Side-chain preferences of a minibinder against an archaeal putative pterin-4-alpha-carbinolamine dehydratase

The binder covered an exposed strand edge, the largely hydrophobic face of a neighbouring helix and the loops beside them. That surface belonged to a putative pterin-4-alpha-carbinolamine dehydratase from a Thermoproteota archaeon. All structures and binding effects described here were predicted by computer, and none was measured.

Target sequence: MVKLSETEINERLKELKNWRKEDNYLVRNLQFDDFVSAVNFINKIVPISEELEHHPDIELKDYNKLTIKLTTHDEGGITELDFILAKKIEDIVSSAK

Starting minibinder, 63 residues: MEISLKELLRFMRRGEEALANLSREEQERIKREIAEFFREHSLWEVVEVGFEDGSLRIILRYR

Computed backbone of the complex, before any changes:
């Protein structure tokens, strides 16, 4: 797996409107109705992350705010695997309420 | 009775400033309740819990 260039990252981000690049991370902020809803959401990420053998960094703020951060630590930056996971996470967002 | 995690979350949802009134002992108990909650309800491990700047922050890592 190879670290993507800044140009490659910016092009791919055009198709992931709710994600942004911060340093070496792809970042997605989400807000839920309550704490349990946020926890249920991060549990839905597990099967996808297991299949890809790639897991996000997660921060939960207050009672309902979630920050999902993706990077490939072994490569020191963002790779294609991070974008694959981001797209699958976005599919969960689209199907969840 | 001391405030539970459930009560704290309810207060925050209502926009109340409950976090500012927590003692250090209450913060430590809430941290343990948070860790227990994630152990029982997820495969995510609590790495850190913080109470700075009127915010509750929970850092999670997949086990």
């Amino acid at each position: 797996m190879v670290k993507l260039s800044e140009t490659e990252i910016n092009e791919r981000l055009k198709e992931l409107k709710n994600w942004r690049k911060e340093d070496n991370y792809l970042v997605r902020n989400l807000q839920f109705d309550d704490f349990v809803s946020a926890v249920n959401f991060i549990n839905k990420i597990v099967p996808i992350s297991e299949e890809l053998e790639h897991h996000p960094d997660i921060e939960l703020k207050d009672y309902n705010k979630l920050t999902i951060k993706l990077t490939t630590h072994d490569e020191g930056g963002i790779t294609e695997l991070d974008f694959i996971l981001a797209k699958k996470i976005e599919d969960i967002v689209s199907s969840a309420k | 009775m001391e405030i539970s995690l459930k009560e704290l979350l309810r207060f925050m949802r209502r926009g109340e400033e409950a976090l500012a009134n927590l003692s250090r002992e209450e913060q430590e108990r809430i941290k343990r309740e948070i860790a227990e909650f994630f152990r029982e309800h997820s495969l995510w491990e609590v790495v850190e819990v913080g109470f700075e700047d009127g915010s509750l922050r929970i850092i999670l890592r997949y086990r």

In the starting model, the binder's second strand paired with the target's edge, with binder Leu56, Ile58 and Leu60 making backbone hydrogen bonds to target Asp62, Leu60 and Ile58, respectively. The binder's helices covered target Phe35, Val39 and Tyr63, while its Trp44 sat between the target's helix and strand. Each mutant was compared with the reference, the best design up to that point.

R13I/S42V ranked far lower than the starting design. Binder Arg13, in the first helix, had rested against target Tyr63, and binder Ser42, in a loop, had only grazed target Asn43. Both became branched hydrophobic residues, but the mutant could not be placed reliably on the target, and neither substitution could be singled out.

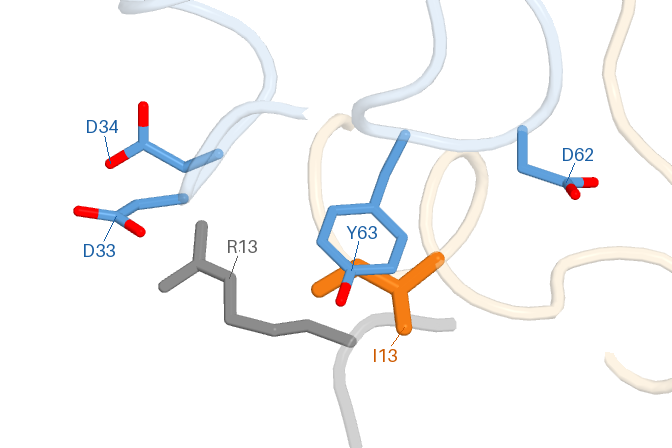
R13I overlaid on the reference pose, with the old side chain gray, the new one orange, and target Asp33, Asp34, Asp62 and Tyr63 blue. Throughout, dashed lines are the polar contacts of just the one model drawn; only those that persist from model to model count as bonds in the text.

L9W/R57K/I59K was expected to hurt badly, and gave no dependable binding position. Binder Leu9 had contacted target Phe35 and Tyr63. On the binder's pairing strand, Arg57 had formed a salt bridge with target Glu59, and Ile59 had leaned on the same residue. Tryptophan may have been too bulky, or losing the strand-favoring isoleucine may have loosened the pairing.

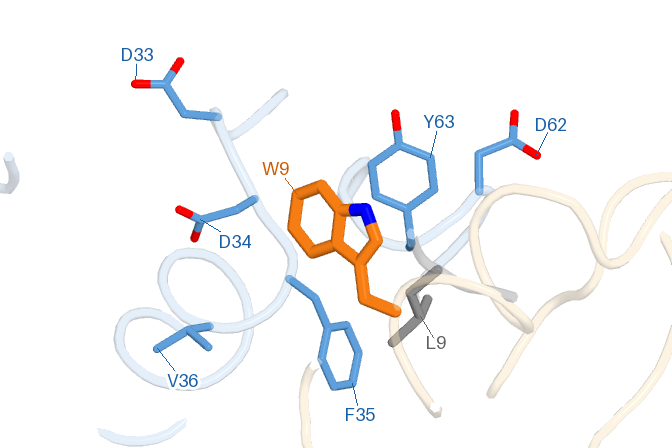
L9W with target Asp33, Asp34, Phe35, Val36, Asp62 and Tyr63.

L8F/R13K/W44F was a poorer predicted binder. Binder position 8 stayed off the target, and its Lys13 still met target Tyr63. Binder Phe44 retained the packing against target Ile42, Val46, Pro56 and Ile58, but lacked tryptophan's hydrogen bond to the Ile42 backbone. Binder Ile58 also left target Phe35. This mutant alone could not show which substitution was costly.

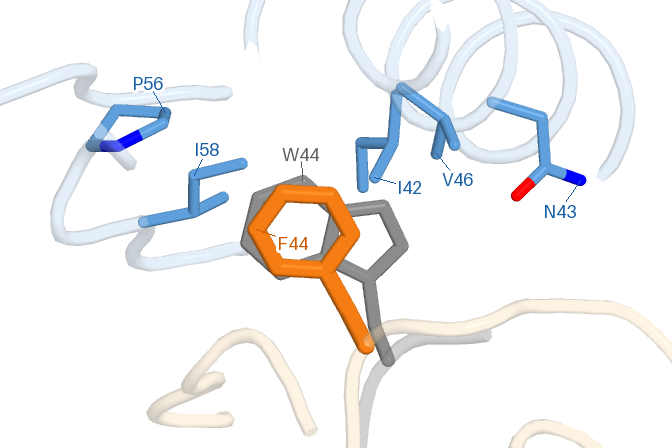
W44F among target Ile42, Asn43, Val46, Pro56 and Ile58.

With L19F/F37M/R57L, the design ranked much lower. In the binder's second helix, Phe37 had spanned target Phe35 and Val39, whereas methionine reached only Phe35. Binder Leu57 lay against target Lys61 and could not keep the salt bridge to Glu59, while binder position 19 remained off the interface. Reduced coverage of the target helix plausibly contributed.

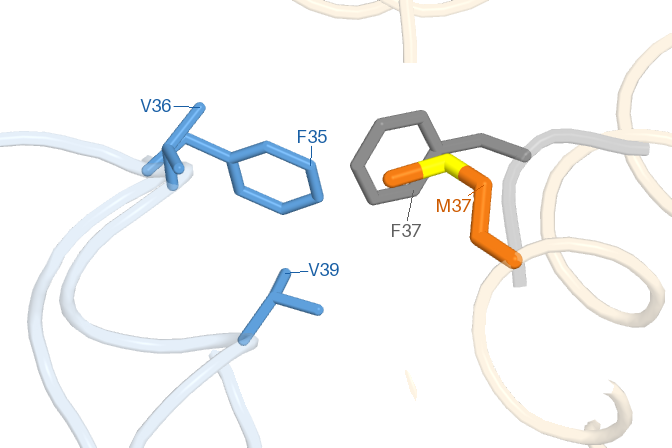
F37M beside target Phe35, Val36 and Val39.

L9Q/W44Y/L56A made a far poorer predicted binder. Binder Gln9 kept target Phe35 but lost Tyr63, and binder Tyr44 lost both target Pro56 and the hydrogen bond to Ile42. Binder Ala56 preserved the backbone pairing with target Asp62, though another hydrogen bond to that residue disappeared. Adding polar groups to hydrophobic patches may have been part of the cost.

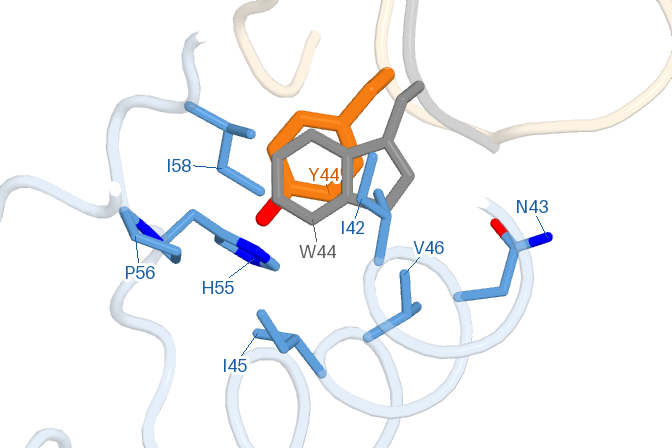
W44Y with target Ile42, Val46, Pro56, Ile58 and their neighbours.

W44Y/L56H also ranked far below the reference. Binder His56 added packing against target Asp62 and a hydrogen bond to the backbone of Tyr63, but binder Tyr44 again gave up target Pro56 and the Ile42 hydrogen bond. The repeat suggested that tyrosine's hydroxyl suited this nonpolar pocket poorly, although histidine could have shared the blame.

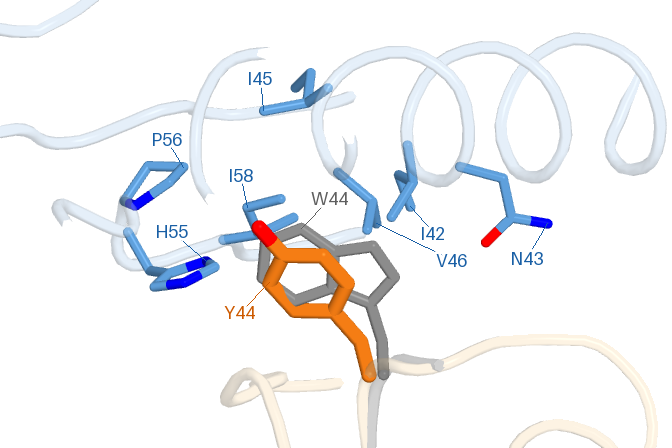
W44Y facing target Ile42, Asn43, Ile45, Val46, His55, Pro56 and Ile58.

L60D/Y62H was expected to hurt severely, and its placement was uncertain. Binder Leu60 had both paired with and packed against target Ile58. Binder Tyr62 had covered target Val46, Glu50 and His55 and hydrogen-bonded to Glu50. Aspartate is charged and a poor strand former, and histidine is shorter than tyrosine, so either could have undone this end of the strand.

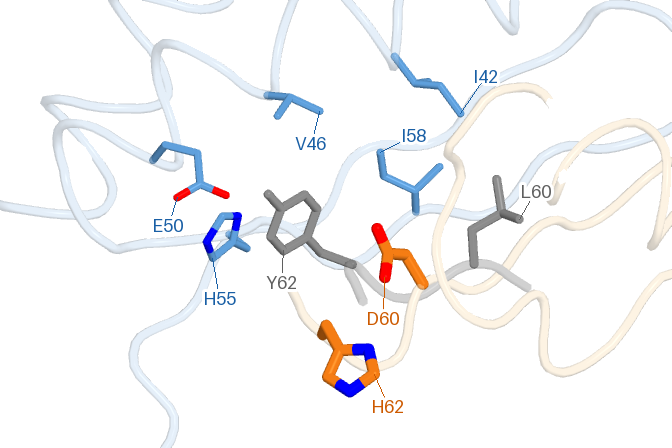
L60D/Y62H overlaid on the reference pose, with target Ile42, Val46, Glu50, His55 and Ile58.

R13K/F37Y ranked higher and became the reference. Both substitutions were conservative: binder Lys13 stayed against target Tyr63, and binder Tyr37 kept an aromatic ring over target Phe35 and Val39. Elsewhere, binder Ser42 gained a hydrogen bond to target Asn43. That bond had also appeared in lower-ranked mutants, so it was at most a partial explanation.

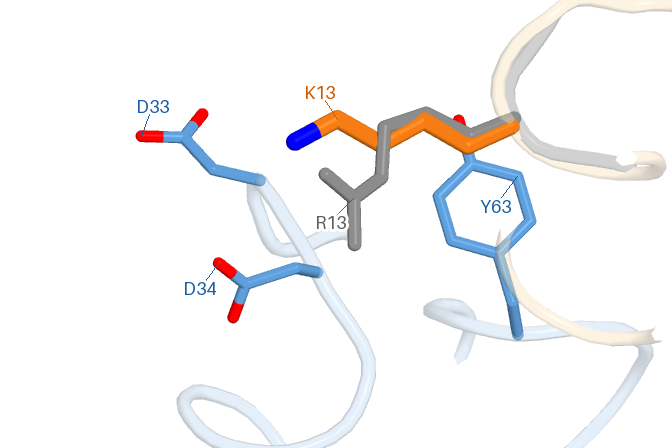
R13K near target Asp33, Asp34 and Tyr63.

W44F/G50R was a better predicted binder, and both substitutions were carried forward. Binder Phe44 gave up target Ile45 and the backbone hydrogen bond to Ile42, yet still fitted among Ile42, Val46, Pro56 and Ile58. Arg50, also on the binder's first strand, made no lasting contact. The hydrogen bond was evidently dispensable, but the contacts did not explain the gain.

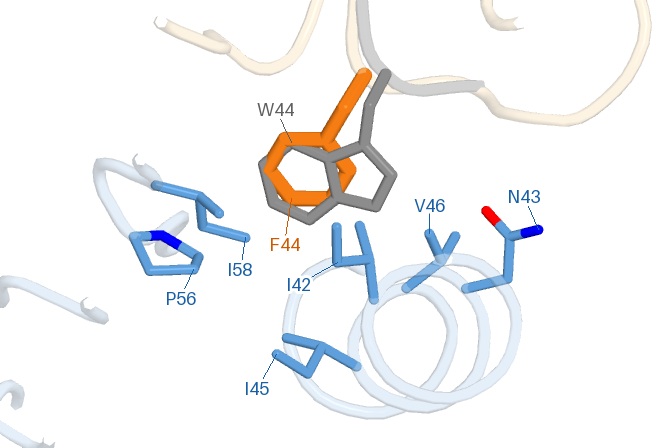
W44F with target Ile42, Asn43, Ile45, Val46, Pro56 and Ile58.

H41E/S42D ranked much lower, with no trustworthy model of the complex. The backbone of binder His41 had hydrogen-bonded to target Asn43, as had binder Ser42. Adjacent negative charges at the end of the binder's second helix may have disturbed the turn that presented those groups.

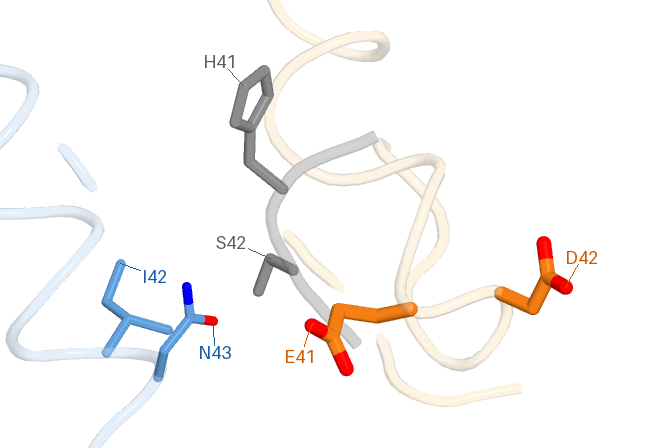
H41E/S42D overlaid on the reference pose, beside target Ile42 and Asn43.

L19I/Y37F/Y62R was a much poorer predicted binder and could not be positioned with confidence. Binder Leu19 had only brushed target Asp62, and Y37F restored a starting residue that had covered the same target patch. Suspicion therefore fell mainly on Y62R, which replaced the ring lying over target Val46, Glu50 and His55 with a flexible, charged chain.

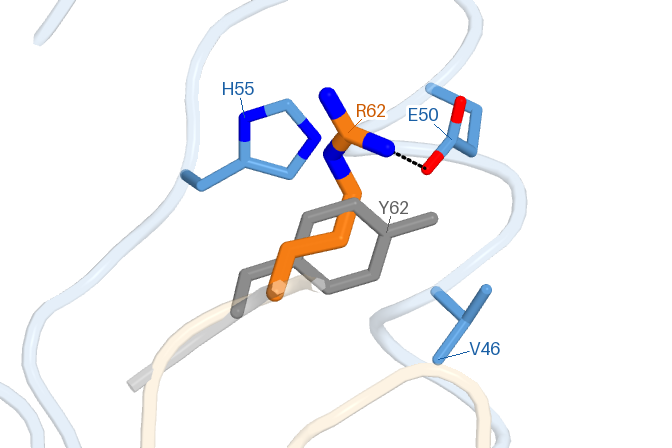
Y62R with target Val46, Glu50 and His55.

L9R/M12K/F44Y was expected to hurt greatly. Binder Lys12 formed a salt bridge with target Asp62, where methionine had simply packed, but it also approached the like charge of target Lys65. Binder Arg9 lost leucine's close fit against target Phe35 and Tyr63, and binder Tyr44 once more missed target Pro56. The new charge pair apparently could not repay the lost hydrophobic contact.

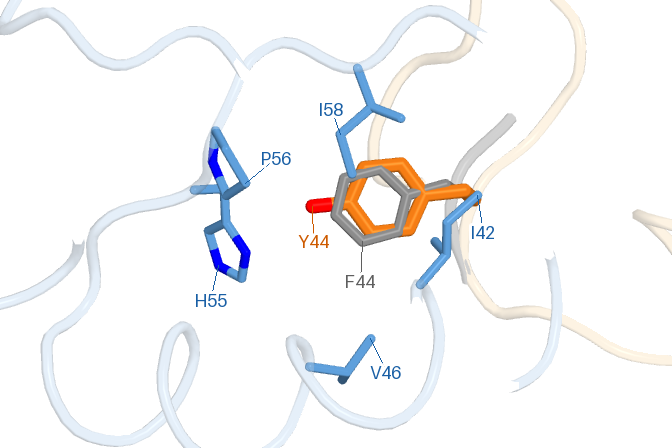
F44Y among target Ile42, Val46, His55, Pro56 and Ile58.

E2N/F11R/A18V was expected to help, and this mutant became the reference. None of these residues, in the binder's first helix and its flanking loops, touched the target consistently before or after. Binder Lys13, however, now lay against target Asp34 and formed a salt bridge with it. The benefit may have been indirect, through a shift in how the helix sat.

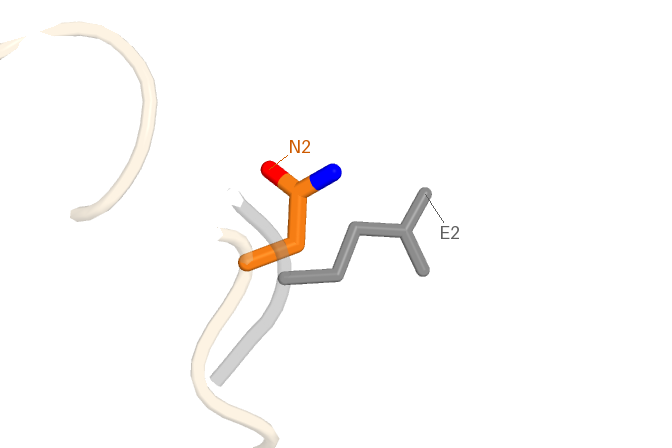
E2N, with no target residue near enough to be drawn.

M12P/L56F ranked far lower. Binder Phe56 kept its backbone bonds and added contact with target Asp62 and Tyr63. Binder Pro12, though, lost target Asp62, and the neighbouring Lys13 came away from target Asp34 and Tyr63. Proline cannot donate a helical backbone hydrogen bond, so distortion of the first helix was a reasonable inference.

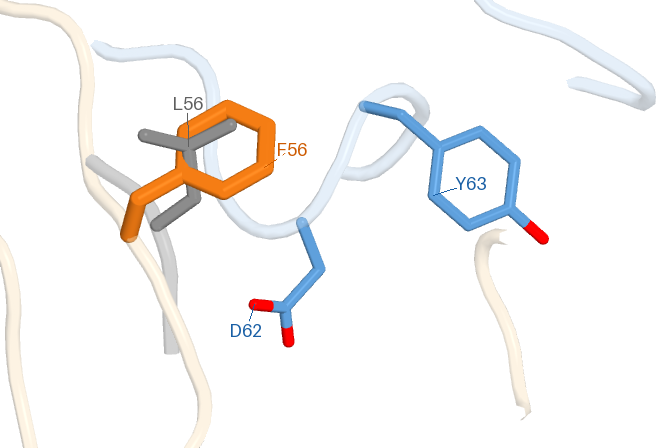
L56F beside target Asp62 and Tyr63.

R57E/L60I gave a poorer predicted binder. Binder Ile60 reproduced leucine's pairing and packing with target Ile58, whereas binder Glu57 lost arginine's packing and salt bridge with target Glu59 and only skimmed target Leu60 and Lys61. Reversing the charge opposite an acidic residue seemed the likelier cause.

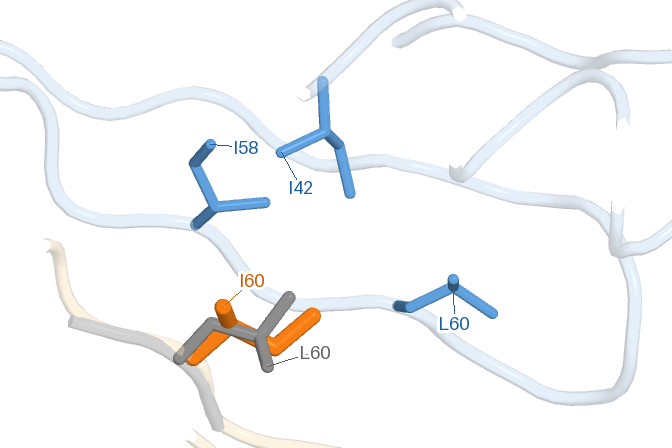
L60I with target Ile42, Ile58 and Leu60.

L19A/R57F ranked about level with the reference and was not kept. Binder Ala19 was clear of the target, and binder Phe57 lay across target Glu59 and Lys61. Binder Arg50 took over the salt bridge to Glu59, while binder Lys13 lost target Asp34. An aromatic residue at binder position 57 thus seemed tolerable, perhaps because another arginine supplied the charge.

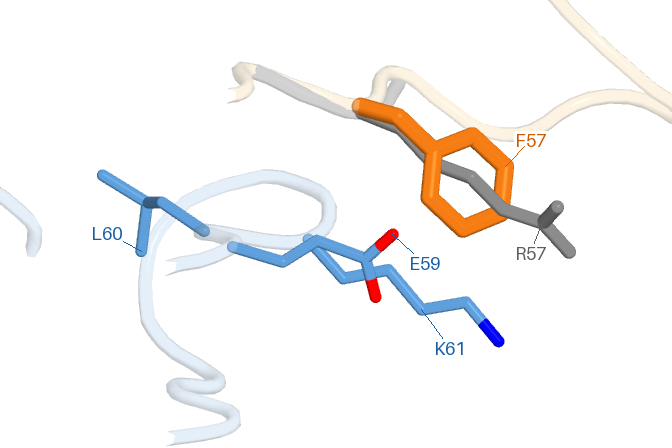
R57F across from target Glu59, Leu60 and Lys61.

R57K/I58F was expected to hurt considerably. Binder Lys57 maintained the salt bridge to target Glu59. Binder Phe58 kept its backbone pairing and added packing against target Phe35 and Leu60, but binder Met12 lost target Tyr63. The larger ring may have crowded the interface, although lysine, present in an earlier low-ranked mutant too, could not be cleared.

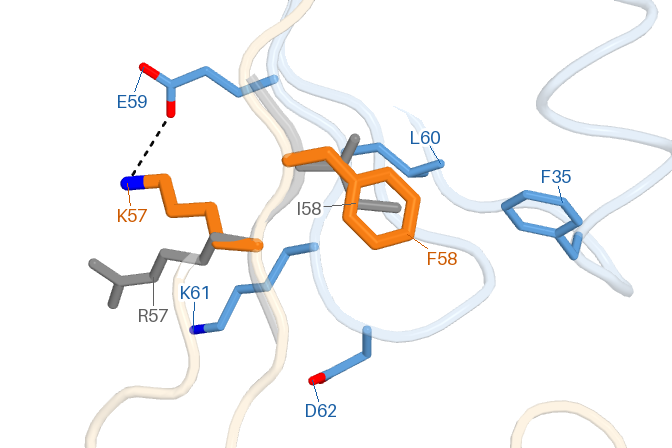
R57K/I58F with target Phe35, Glu59, Leu60, Lys61 and Asp62.

M12I/L43F/G54R ranked lower. The substituted positions kept their partners: binder Ile12 met target Asp62 and Tyr63, binder Phe43 met target Val46, and binder Arg54 hardly reached target Asp62. The visible loss was between binder Lys13 and target Asp34, possibly because beta-branched isoleucine suited the helix less well than methionine.

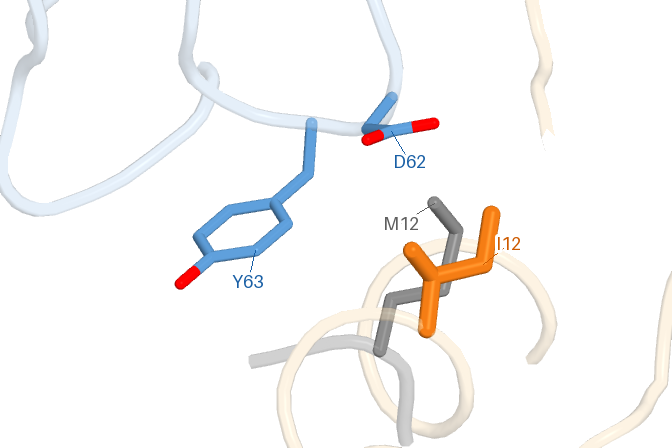
M12I next to target Asp62 and Tyr63.

L19F/L43F was a poorer predicted binder as well. In the binder's loops, Phe19 lost leucine's faint contact with target Asp62, and Phe43 touched target Val46 just as leucine had. Binder Lys13 again parted from target Asp34, but the level-ranked L19A/R57F had shared that loss, so the contacts did not fully explain the drop.

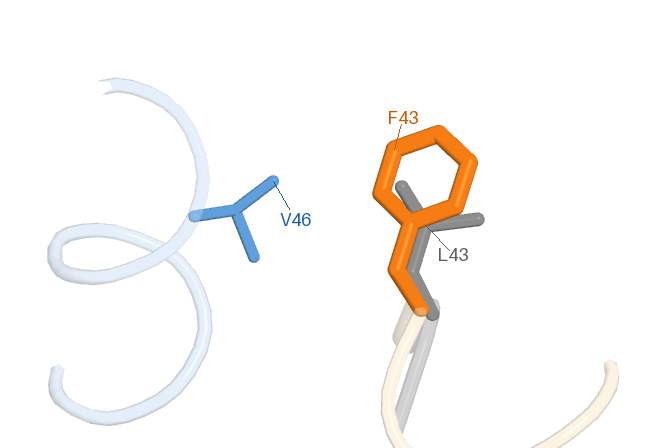
L43F against target Val46.

The best design overall carried E2N/F11R/R13K/A18V/F37Y/W44F/G50R. It ranked far higher than the start, and its interface was predicted with confidence.

Final sequence: MNISLKELLRRMKRGEEVLANLSREEQERIKREIAEYFREHSLFEVVEVRFEDGSLRIILRYR

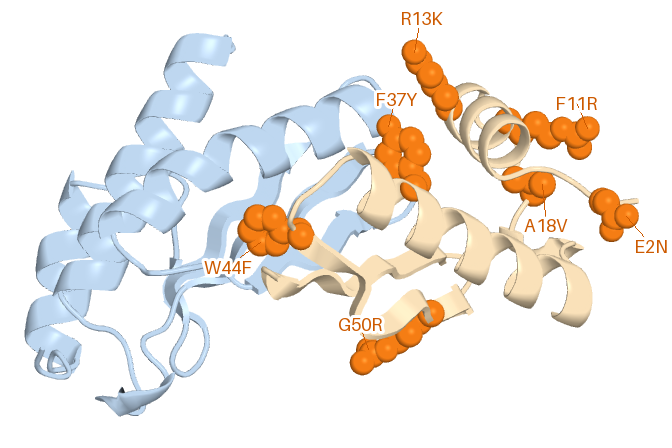
The whole final complex, with the target pale blue, the binder pale orange and side chains that differ from the start as orange spheres.

Taken together, the predictions favored a binder strand paired along target Ile58 to Asp62, with binder Leu56, Ile58, Ile59 and Leu60 kept aliphatic and binder Tyr62 reaching target Val46, Glu50 and His55. They favored phenylalanine at binder position 44, with tryptophan also accommodated, and aromatic rings at positions 37 and 38 over target Phe35 and Val39. Hydrophobic Leu9 and Met12 on the binder covered target Tyr63. Around this core, the preferred design offered an arginine to target Glu59, Lys13 to target Asp34, and hydrogen bonds from its residues 41 and 42 to target Asn43.

Because substitutions always came in groups, the warnings remained inferences. On the binder, the predictions disfavored tyrosine at 44, polar or very bulky residues at 9, proline in the first helix, acidic residues at 41, 42, 57 or 60, phenylalanine at 43 or 58, and histidine or arginine in place of Tyr62.